A binder to the tRNA-modifying enzyme MnmG faced a mixed chemical problem at this largely helical site. Exposed hydrophobic side chains lay among charged residues and beside a polar loop, so covering the nonpolar surface also meant accommodating groups that normally interact with water.

Target sequence: MQAKYHGYIERQQEEIERQQRNEHKHLPADLNYQQVRGLSAEVCEKLAATRPETIGQAARIPGMTPAAVSLLLVYLKKAGQARQSA

Starting nanobody sequence: QVQLVESGGGSVQAGGSLRLSCAASGNISSLLAMGWFRQGPGKEREGVASIVPEIDNTYYTDSVKGRFTISQDNAKNTIYLQMNSLKPEDTAMYFCAGKEYSSGIDFFGLDYNYWGRGTQVTVSS

Predicted complex (target, then binder):
């Protein structure tokens, strides 16, 4: 019986779906990457030079780490929250 | 300052399960990530799982992928590690850790800013 693992399997599926949704999230063309808290100057330069349109494109830039992508995602979420509050 | 307190450790036979908890207090809004690390007998401390609470993204080392699940309860400022299909090699002191924002973060690097005292997990064959 796999009942004890049922909730675990559902959580894994939710995580996969969340990652897929994140891949398509849009990066504004005028985003100032130096405003993204925690990014190094090197990562900022790579992002500014490449100007990816989505999180997925950014994640595929050589030298990008899951941590740098997470910083972008946190920034986008907080920027969206600030806009909604206005 | 952030304080981290682990609980839920114990002894279990191989194949069993345990759930660890880590309660965070203090200036927790300063944290980008929280994670679980472990140190087995005679081994170096290593990463296990991490979470970015703001976006609920999770990351796992290959050795635990598919067996362990990290999760959170934002209302309690608590993260969890559900450990299933435990093996004797999972025996270790498990530590909760918190990391402030910084560029180039390795989610499994040992440069986390805050550490709990640890909780012992022992898996017998």
């Amino acid at each position: 019986m796999q009942a004890k693992y049922h909730g675990y399997i559902e959580r894994q599926q939710e995580e996969i779906e969340r990652q897929q949704r994140n891949e398509h999230k849009h990066l504004p063309a005028d985003l100032n990457y130096q405003q993204v808290r925690g990014l190094s100057a090197e990562v900022c330069e790579k992002l500014a030079a490449t100007r990816p349109e989505t999180i997925g494109q950014a994640a595929r830039i050589p030298g990008m780490t899951p941590a740098a992508v997470s910083l972008l995602l946190v920034y986008l979420k907080k920027a969206g929250q600030a806009r909604q509050s206005a | 300052q952030v304080q981290l307190v682990e609980s839920g450790g114990g002894s279990v036979q191989a194949g069993g399960s345990l759930r660890l908890s880590c309660a965070a207090s203090g200036n927790i809004s300063s944290l980008l990530a929280m994670g679980w690390f472990r140190q087995g007998p005679g081994k170096e401390r290593e990463g296990v799982a991490s979470i970015v609470p703001e976006i609920d993204n999770t990351y796992y080392t290959d050795s635990v992928k598919g067996r362990f699940t990290i999760s959170q309860d934002n209302a309690k400022n608590t993260i969890y590690l559900q450990m299933n299909s435990l093996k004797p090699e999972d025996t270790a002191m498990y530590f909760c850790a918190g990391k402030e924002y910084s560029s180039g973060i390795d989610f499994f690097g040992l440069d986390y800013n805050y550490w709990g005292r640890g909780t012992q997990v022992t898996v017998s064959s």

Residues are numbered sequentially along each chain, not by an antibody scheme. Every structure and every gain, loss or neutral result was computed rather than measured. Each mutant was compared with the baseline, the best design up to that point, and only improvements were carried forward.

## Mutant 1: Y101N

Binder Tyr101, in CDR3, lay against target Arg37, Leu71 and Val74. Predicted affinity after Y101N turned out much lower. Asparagine retained only Leu71, suggesting that it was too short to span this surface.

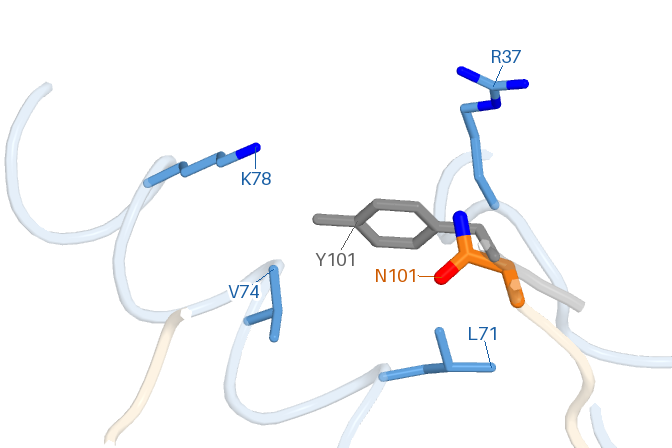
Y101N is shown with the old side chain in gray, the new in orange, and target Arg37, Leu71, Val74 and Lys78 in blue. Throughout, dashed lines are the polar contacts of just the one model drawn; the description keeps to bonds found in a majority of the models.

## Mutant 2: S102N

Neighboring binder Ser102 only grazed target Gly38 and Leu71. The computed verdict on S102N was neutral, and serine stayed. Asparagine brushed the same residues and Ala67, apparently remaining too peripheral to matter.

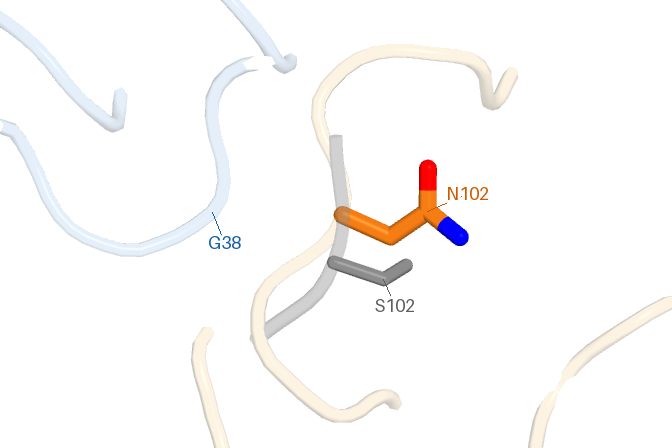
S102N is shown beside target Gly38.

## Mutant 3: L32Y/S102Q

Binder Leu32, in CDR1, rested on target Leu71, while Ser102 sat at the interface's edge. With L32Y/S102Q, modelled binding dropped. Tyrosine contacted target Ser70 and Leu71 and hydrogen-bonded to the Ala67 backbone, whereas glutamine found no lasting partner. Burying the hydroxyl may have cost more than its bond repaid, but neither substitution was tested alone.

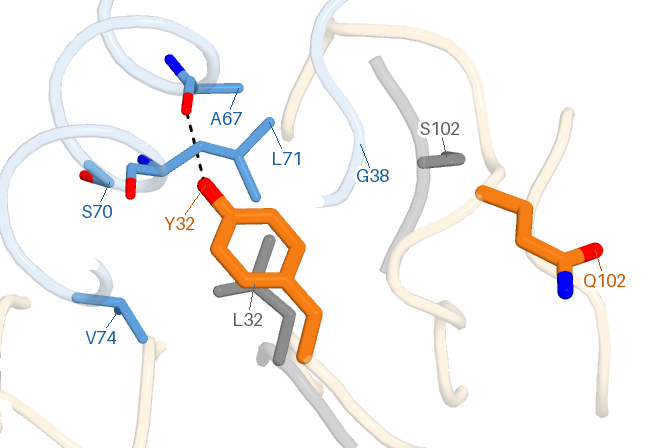
L32Y/S102Q is shown with target Gly38, Ala67, Ser70, Leu71 and Val74.

## Mutant 4: L32R

L32R introduced a positive charge where binder Leu32 met target Leu71. The calculations indicated that it should lower affinity sharply. No reliable binding geometry emerged, so a penalty for pressing a charge against nonpolar surface remained only a plausible explanation.

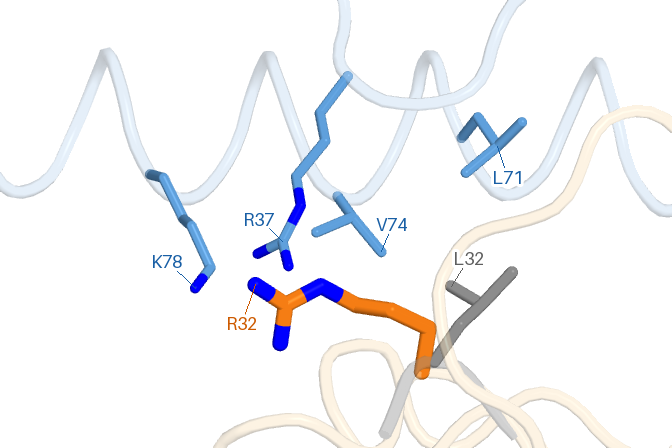
L32R is overlaid on the baseline pose, near target Arg37, Leu71, Val74 and Lys78.

## Mutant 5: F107P

Binder Phe107, in CDR3, covered target Pro66, Ala67 and Ser70. The predicted effect of F107P was greatly reduced binding. Proline scarcely reached Ala67, and new packing between binder Val52 and target Ser70 did not compensate. The compact ring probably left the patch uncovered and may also have constrained the loop.

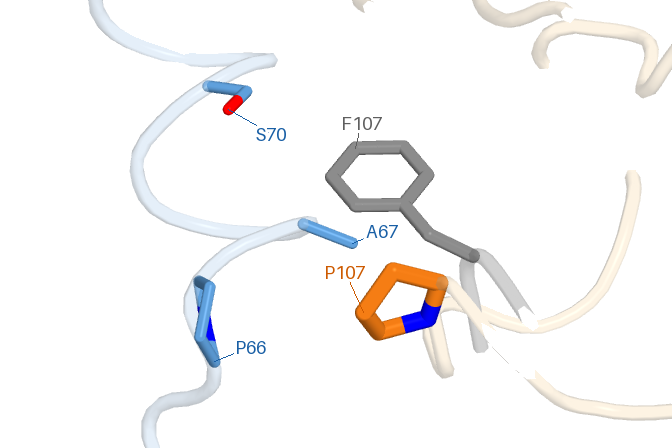
F107P is shown with target Pro66, Ala67 and Ser70.

## Mutant 6: E54H

Binder Glu54, in CDR2, touched target Val74 and Lys78 and made a backbone hydrogen bond to Lys77. For E54H, expected affinity fell. Histidine preserved those contacts and leaned on Lys77. Elsewhere, bonds to target Arg11 appeared, but binder Ser103 lost its backbone pairing with target Gly38. Removing a negative charge beside two lysines was a likely cost.

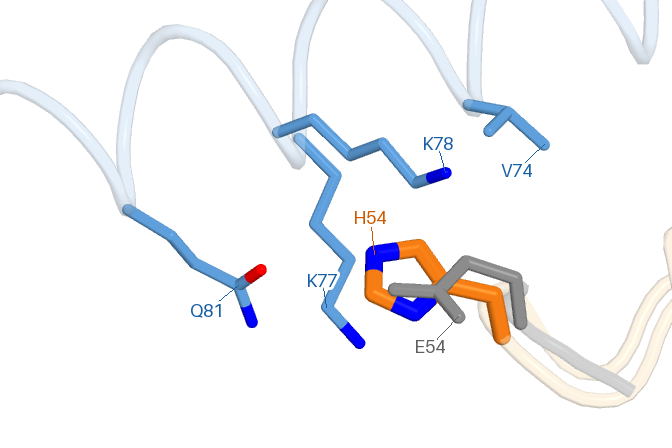
E54H is shown with target Val74, Lys77, Lys78 and Gln81.

## Mutant 7: Y59L

Binder Tyr59, in CDR2, rested against target Pro66 and hydrogen-bonded to Ser70. Computed affinity following Y59L came out lower. Leucine made no persistent contact, and binder Asn57 lost its bond to target Asn22. The position seemed to need tyrosine's reach, its hydroxyl or both.

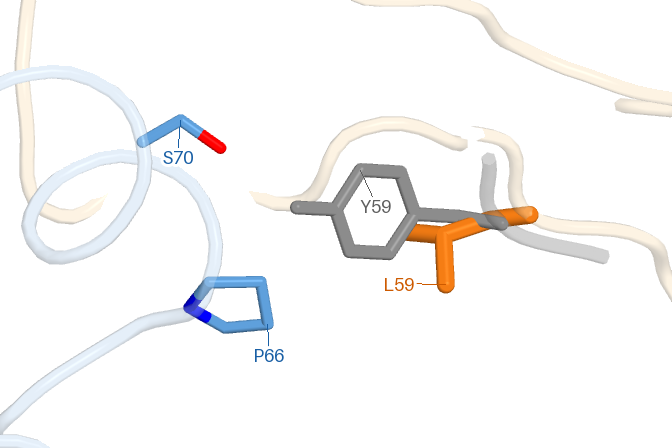
Y59L is shown with target Pro66 and Ser70.

## Mutant 8: I55S

Binder Ile55, in CDR2, nestled against target Ser70, Leu73 and Val74. The predicted verdict on I55S was a large loss. The mutant could not be placed reliably on the target, but small, polar serine was presumably a poor cover for this hydrophobic stretch of helix.

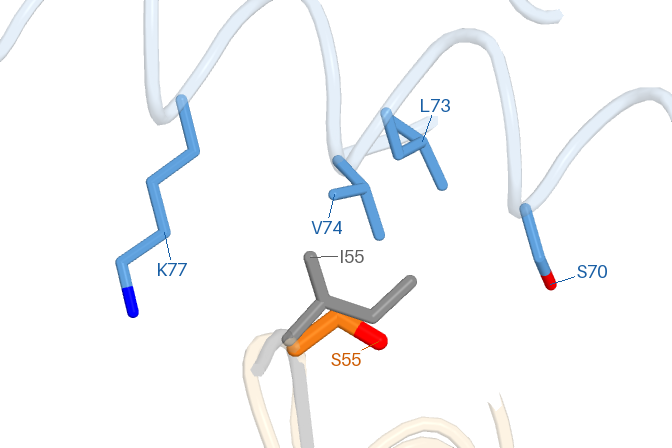
I55S is overlaid on the baseline pose, near target Ser70, Leu73, Val74 and Lys77.

## Mutant 9: L32F/S103Q

Binder Leu32 touched target Leu71, while binder Ser103 lay along target Leu39 and Ser40, hydrogen-bonding to Gly38 and Ser40. With L32F/S103Q, modelled binding rose, and this mutant became the baseline.

Phenylalanine spread across target Ser70, Leu71 and Val74. Glutamine kept the backbone pairing with Gly38, bonded to Ser40 and contacted Leu39, Val43 and Ala68. Both larger side chains reached more surface, so either or both could have supplied the gain.

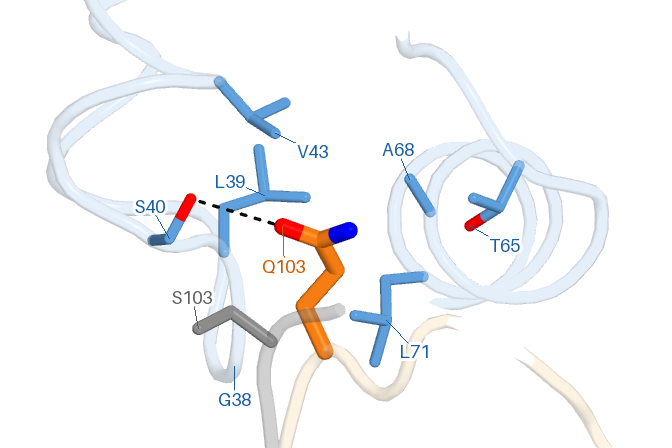
S103Q is shown with target Gly38, Leu39, Ser40, Val43 and Ala68.

## Mutant 10: V52I

Binder Val52, in CDR2, lightly touched target Ser70 and Val74. In silico, V52I was expected to lower affinity. Isoleucine made the same faint contacts, while binder Glu54 and Phe107 lost packing against target Lys77 and Pro66, respectively. The extra bulk may have displaced its neighbors.

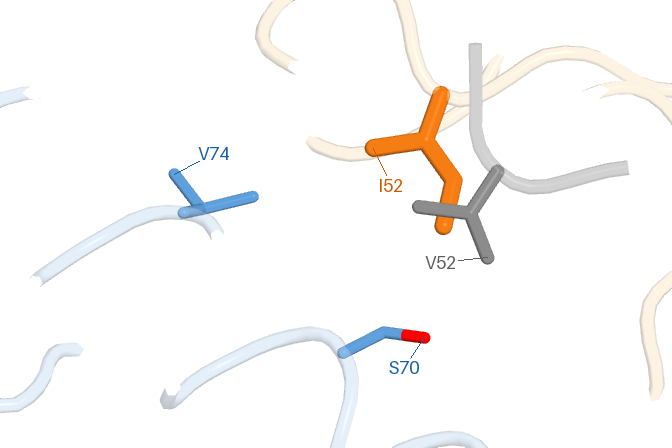
V52I is shown with target Ser70 and Val74.

## Mutant 11: Y101K

Binder Tyr101 now hydrogen-bonded to target Lys78 besides touching Arg37, Leu71 and Val74. Y101K left predicted binding comparable to the baseline and was not retained. Lysine kept the Leu71 contact but brought its charge near Lys78. Binder Asp56 and Thr58 gained contacts with target Arg11, Arg18 and Glu15, while binder Phe32, Glu54 and Gln103 lost some packing. Those gains, or lysine's longer carbon chain, may explain why it was tolerated where asparagine had not been on the earlier baseline.

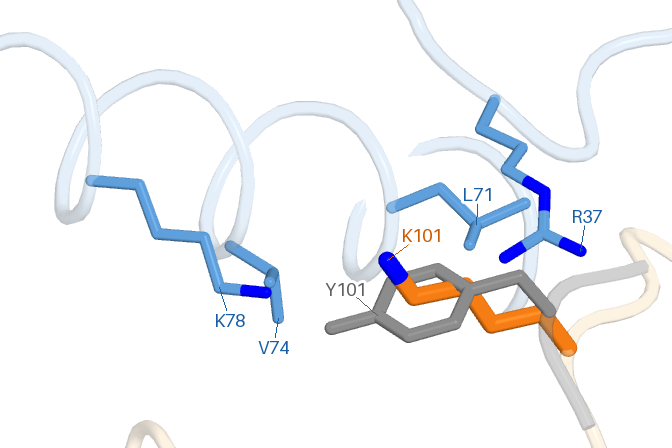
Y101K is shown with target Arg37, Leu71, Val74 and Lys78.

## Mutant 12: I105F

Binder Ile105, in CDR3, had no consistent target contact in this baseline. For I105F, computed affinity fell. Phenylalanine did reach target Ala67, so the contacts left the loss unexplained.

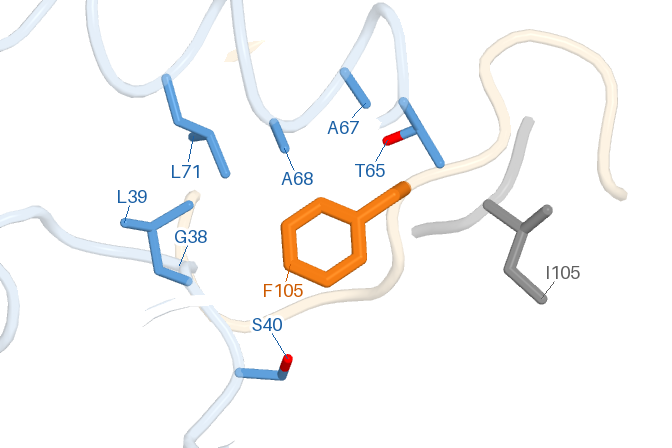
I105F is shown near target Gly38, Ser40, Thr65 and Ala67, with the baseline binder overlaid on the mutant's pose.

## Mutant 13: F107Y

F107Y added a hydroxyl to the binder ring that covered target Pro66 and Ala67. Predicted affinity turned out lower. Tyrosine kept Ala67 and hydrogen-bonded to Ser70 but left Pro66, while binder Gln103 gained a backbone bond to target Thr65. The new bonds may not have repaid the cost of stripping water from the hydroxyl.

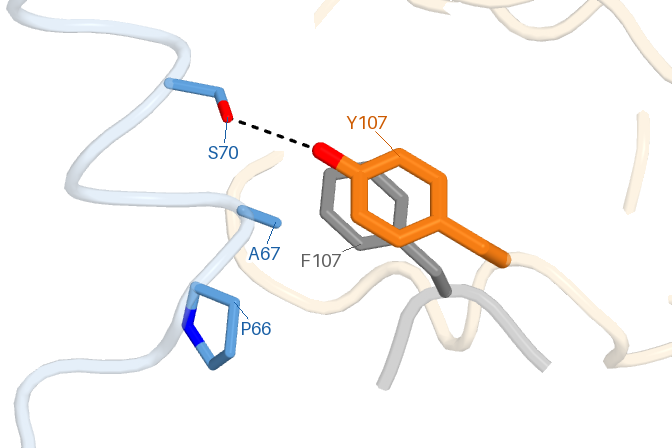
F107Y is shown with target Pro66, Ala67 and Ser70.

## Mutant 14: Y59S/F107E

Binder Tyr59 bonded to target Ser70, and binder Phe107 lay over target Pro66 and Ala67. The computed verdict on Y59S/F107E was a loss. Serine held no stable contact, glutamate merely skimmed Pro66, and binder Glu54 lost its packing against target Lys77. Polar replacements probably suited this patch poorly, although their separate effects were unresolved.

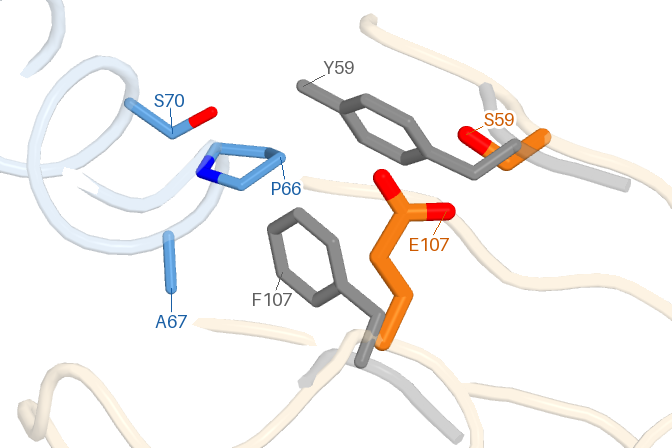
Y59S/F107E is shown with target Pro66, Ala67 and Ser70.

## Mutant 15: F107M

F107M exchanged the binder's ring over target Pro66 and Ala67 for a flexible thioether chain. Binding rose in the model, and the substitution joined the baseline. Methionine kept both contacts, while packing against target Lys77 passed from binder Glu54 to Ile55. An adaptable nonpolar chain perhaps fitted better than a rigid ring.

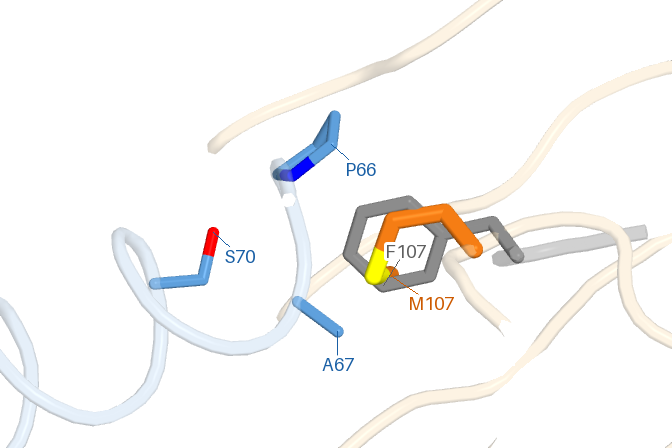
F107M is shown with target Pro66, Ala67 and Ser70.

## Mutant 16: F32M

F32M made the same exchange at binder Phe32, which spanned target Ser70, Leu71 and Val74. It was predicted to lower affinity substantially. Methionine retained only Leu71, and binder Ile55 and Gln103 lost contacts, although binder Asp56 gained interactions with target Arg11 and Arg18. This position apparently benefited from a broad nonpolar face.

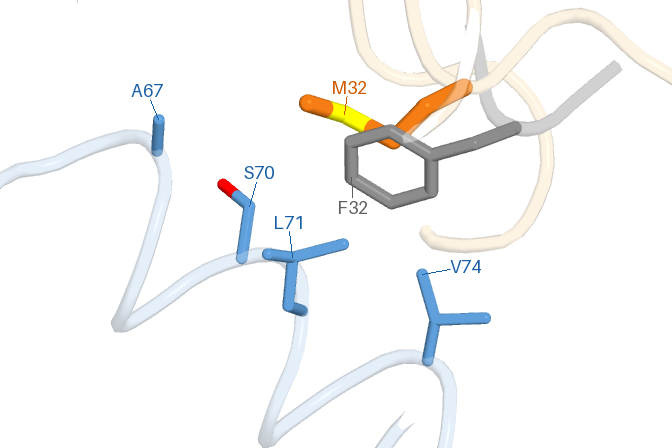
F32M is shown with target Ala67, Ser70, Leu71 and Val74.

## Mutant 17: Q103E

Binder Gln103 hydrogen-bonded to target Gly38 and Ser40 and lay against Leu39, Ser40, Val43 and Ala68. The computed effect of Q103E was improved binding, and it entered the baseline.

Glutamate retained only packing against Ser40, and binder Tyr101 and Met107 also lost contacts. However, binder Asp56 gained a salt bridge to target Arg11 and a backbone bond to Arg18, and binder Glu54 again lay against target Lys77. Local contacts did not explain the gain, which might have reflected these shifts or a general attraction to the site's basic residues.

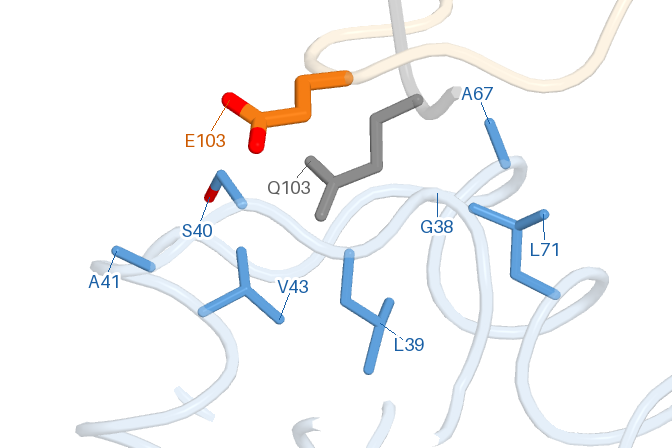
Q103E is shown with target Gly38, Leu39, Ser40, Ala41 and Val43.

## Mutant 18: S102G/G104D

Binder Ser102 and Gly104 each just reached target Gly38. For S102G/G104D, predicted affinity stayed about level, and the baseline was kept. The new glycine grazed target Gly38 and Leu71, and the aspartate grazed Ser40, consistent with peripheral roles for both.

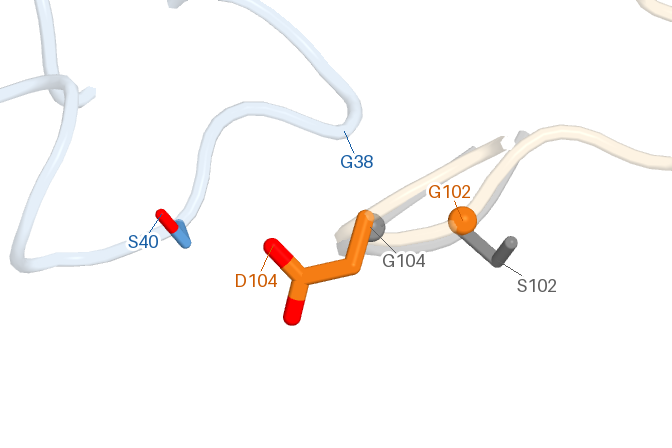
S102G/G104D is shown with target Gly38 and Ser40.

## The resulting design

The best design carried L32F/S103E/F107M and was predicted to bind far better than the starting nanobody, with a confidently modelled interface.

Final sequence: QVQLVESGGGSVQAGGSLRLSCAASGNISSLFAMGWFRQGPGKEREGVASIVPEIDNTYYTDSVKGRFTISQDNAKNTIYLQMNSLKPEDTAMYFCAGKEYSEGIDMFGLDYNYWGRGTQVTVSS

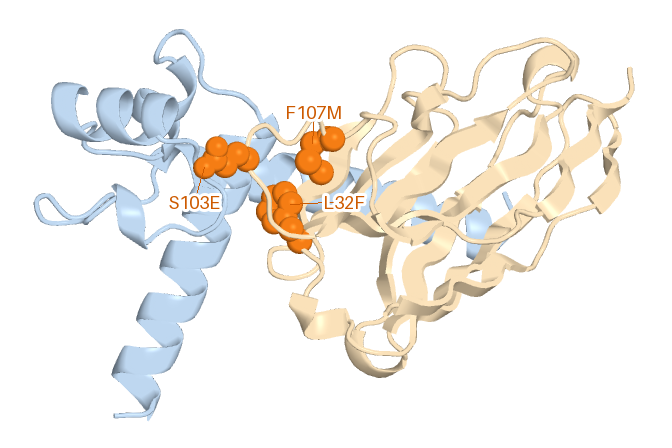
The final complex is shown with the target in pale blue, the binder in pale orange, and the side chains changed from the start as orange spheres.

The predictions favored nonpolar cover for the target helix from Pro66 to Val74, with the shape chosen for each binder position: phenylalanine at 32, isoleucine at 55 and flexible methionine at 107. They also favored keeping binder Tyr59 beside target Ser70, and a long side chain at 101, where tyrosine or lysine served. Around this core, glutamate was preferred at binder position 54, near target Lys77 and Lys78, and at 103, near target Ser40. Binder Asp56 paired with target Arg11 and Arg18, although it was never varied.

The changes to avoid, by these predictions, were short polar residues at binder positions 55 and 101, arginine or methionine at 32, proline or added polarity at 107, and extra bulk at 52 or 105. At this site, suitable shape and charge appeared to matter more than simply adding contacts.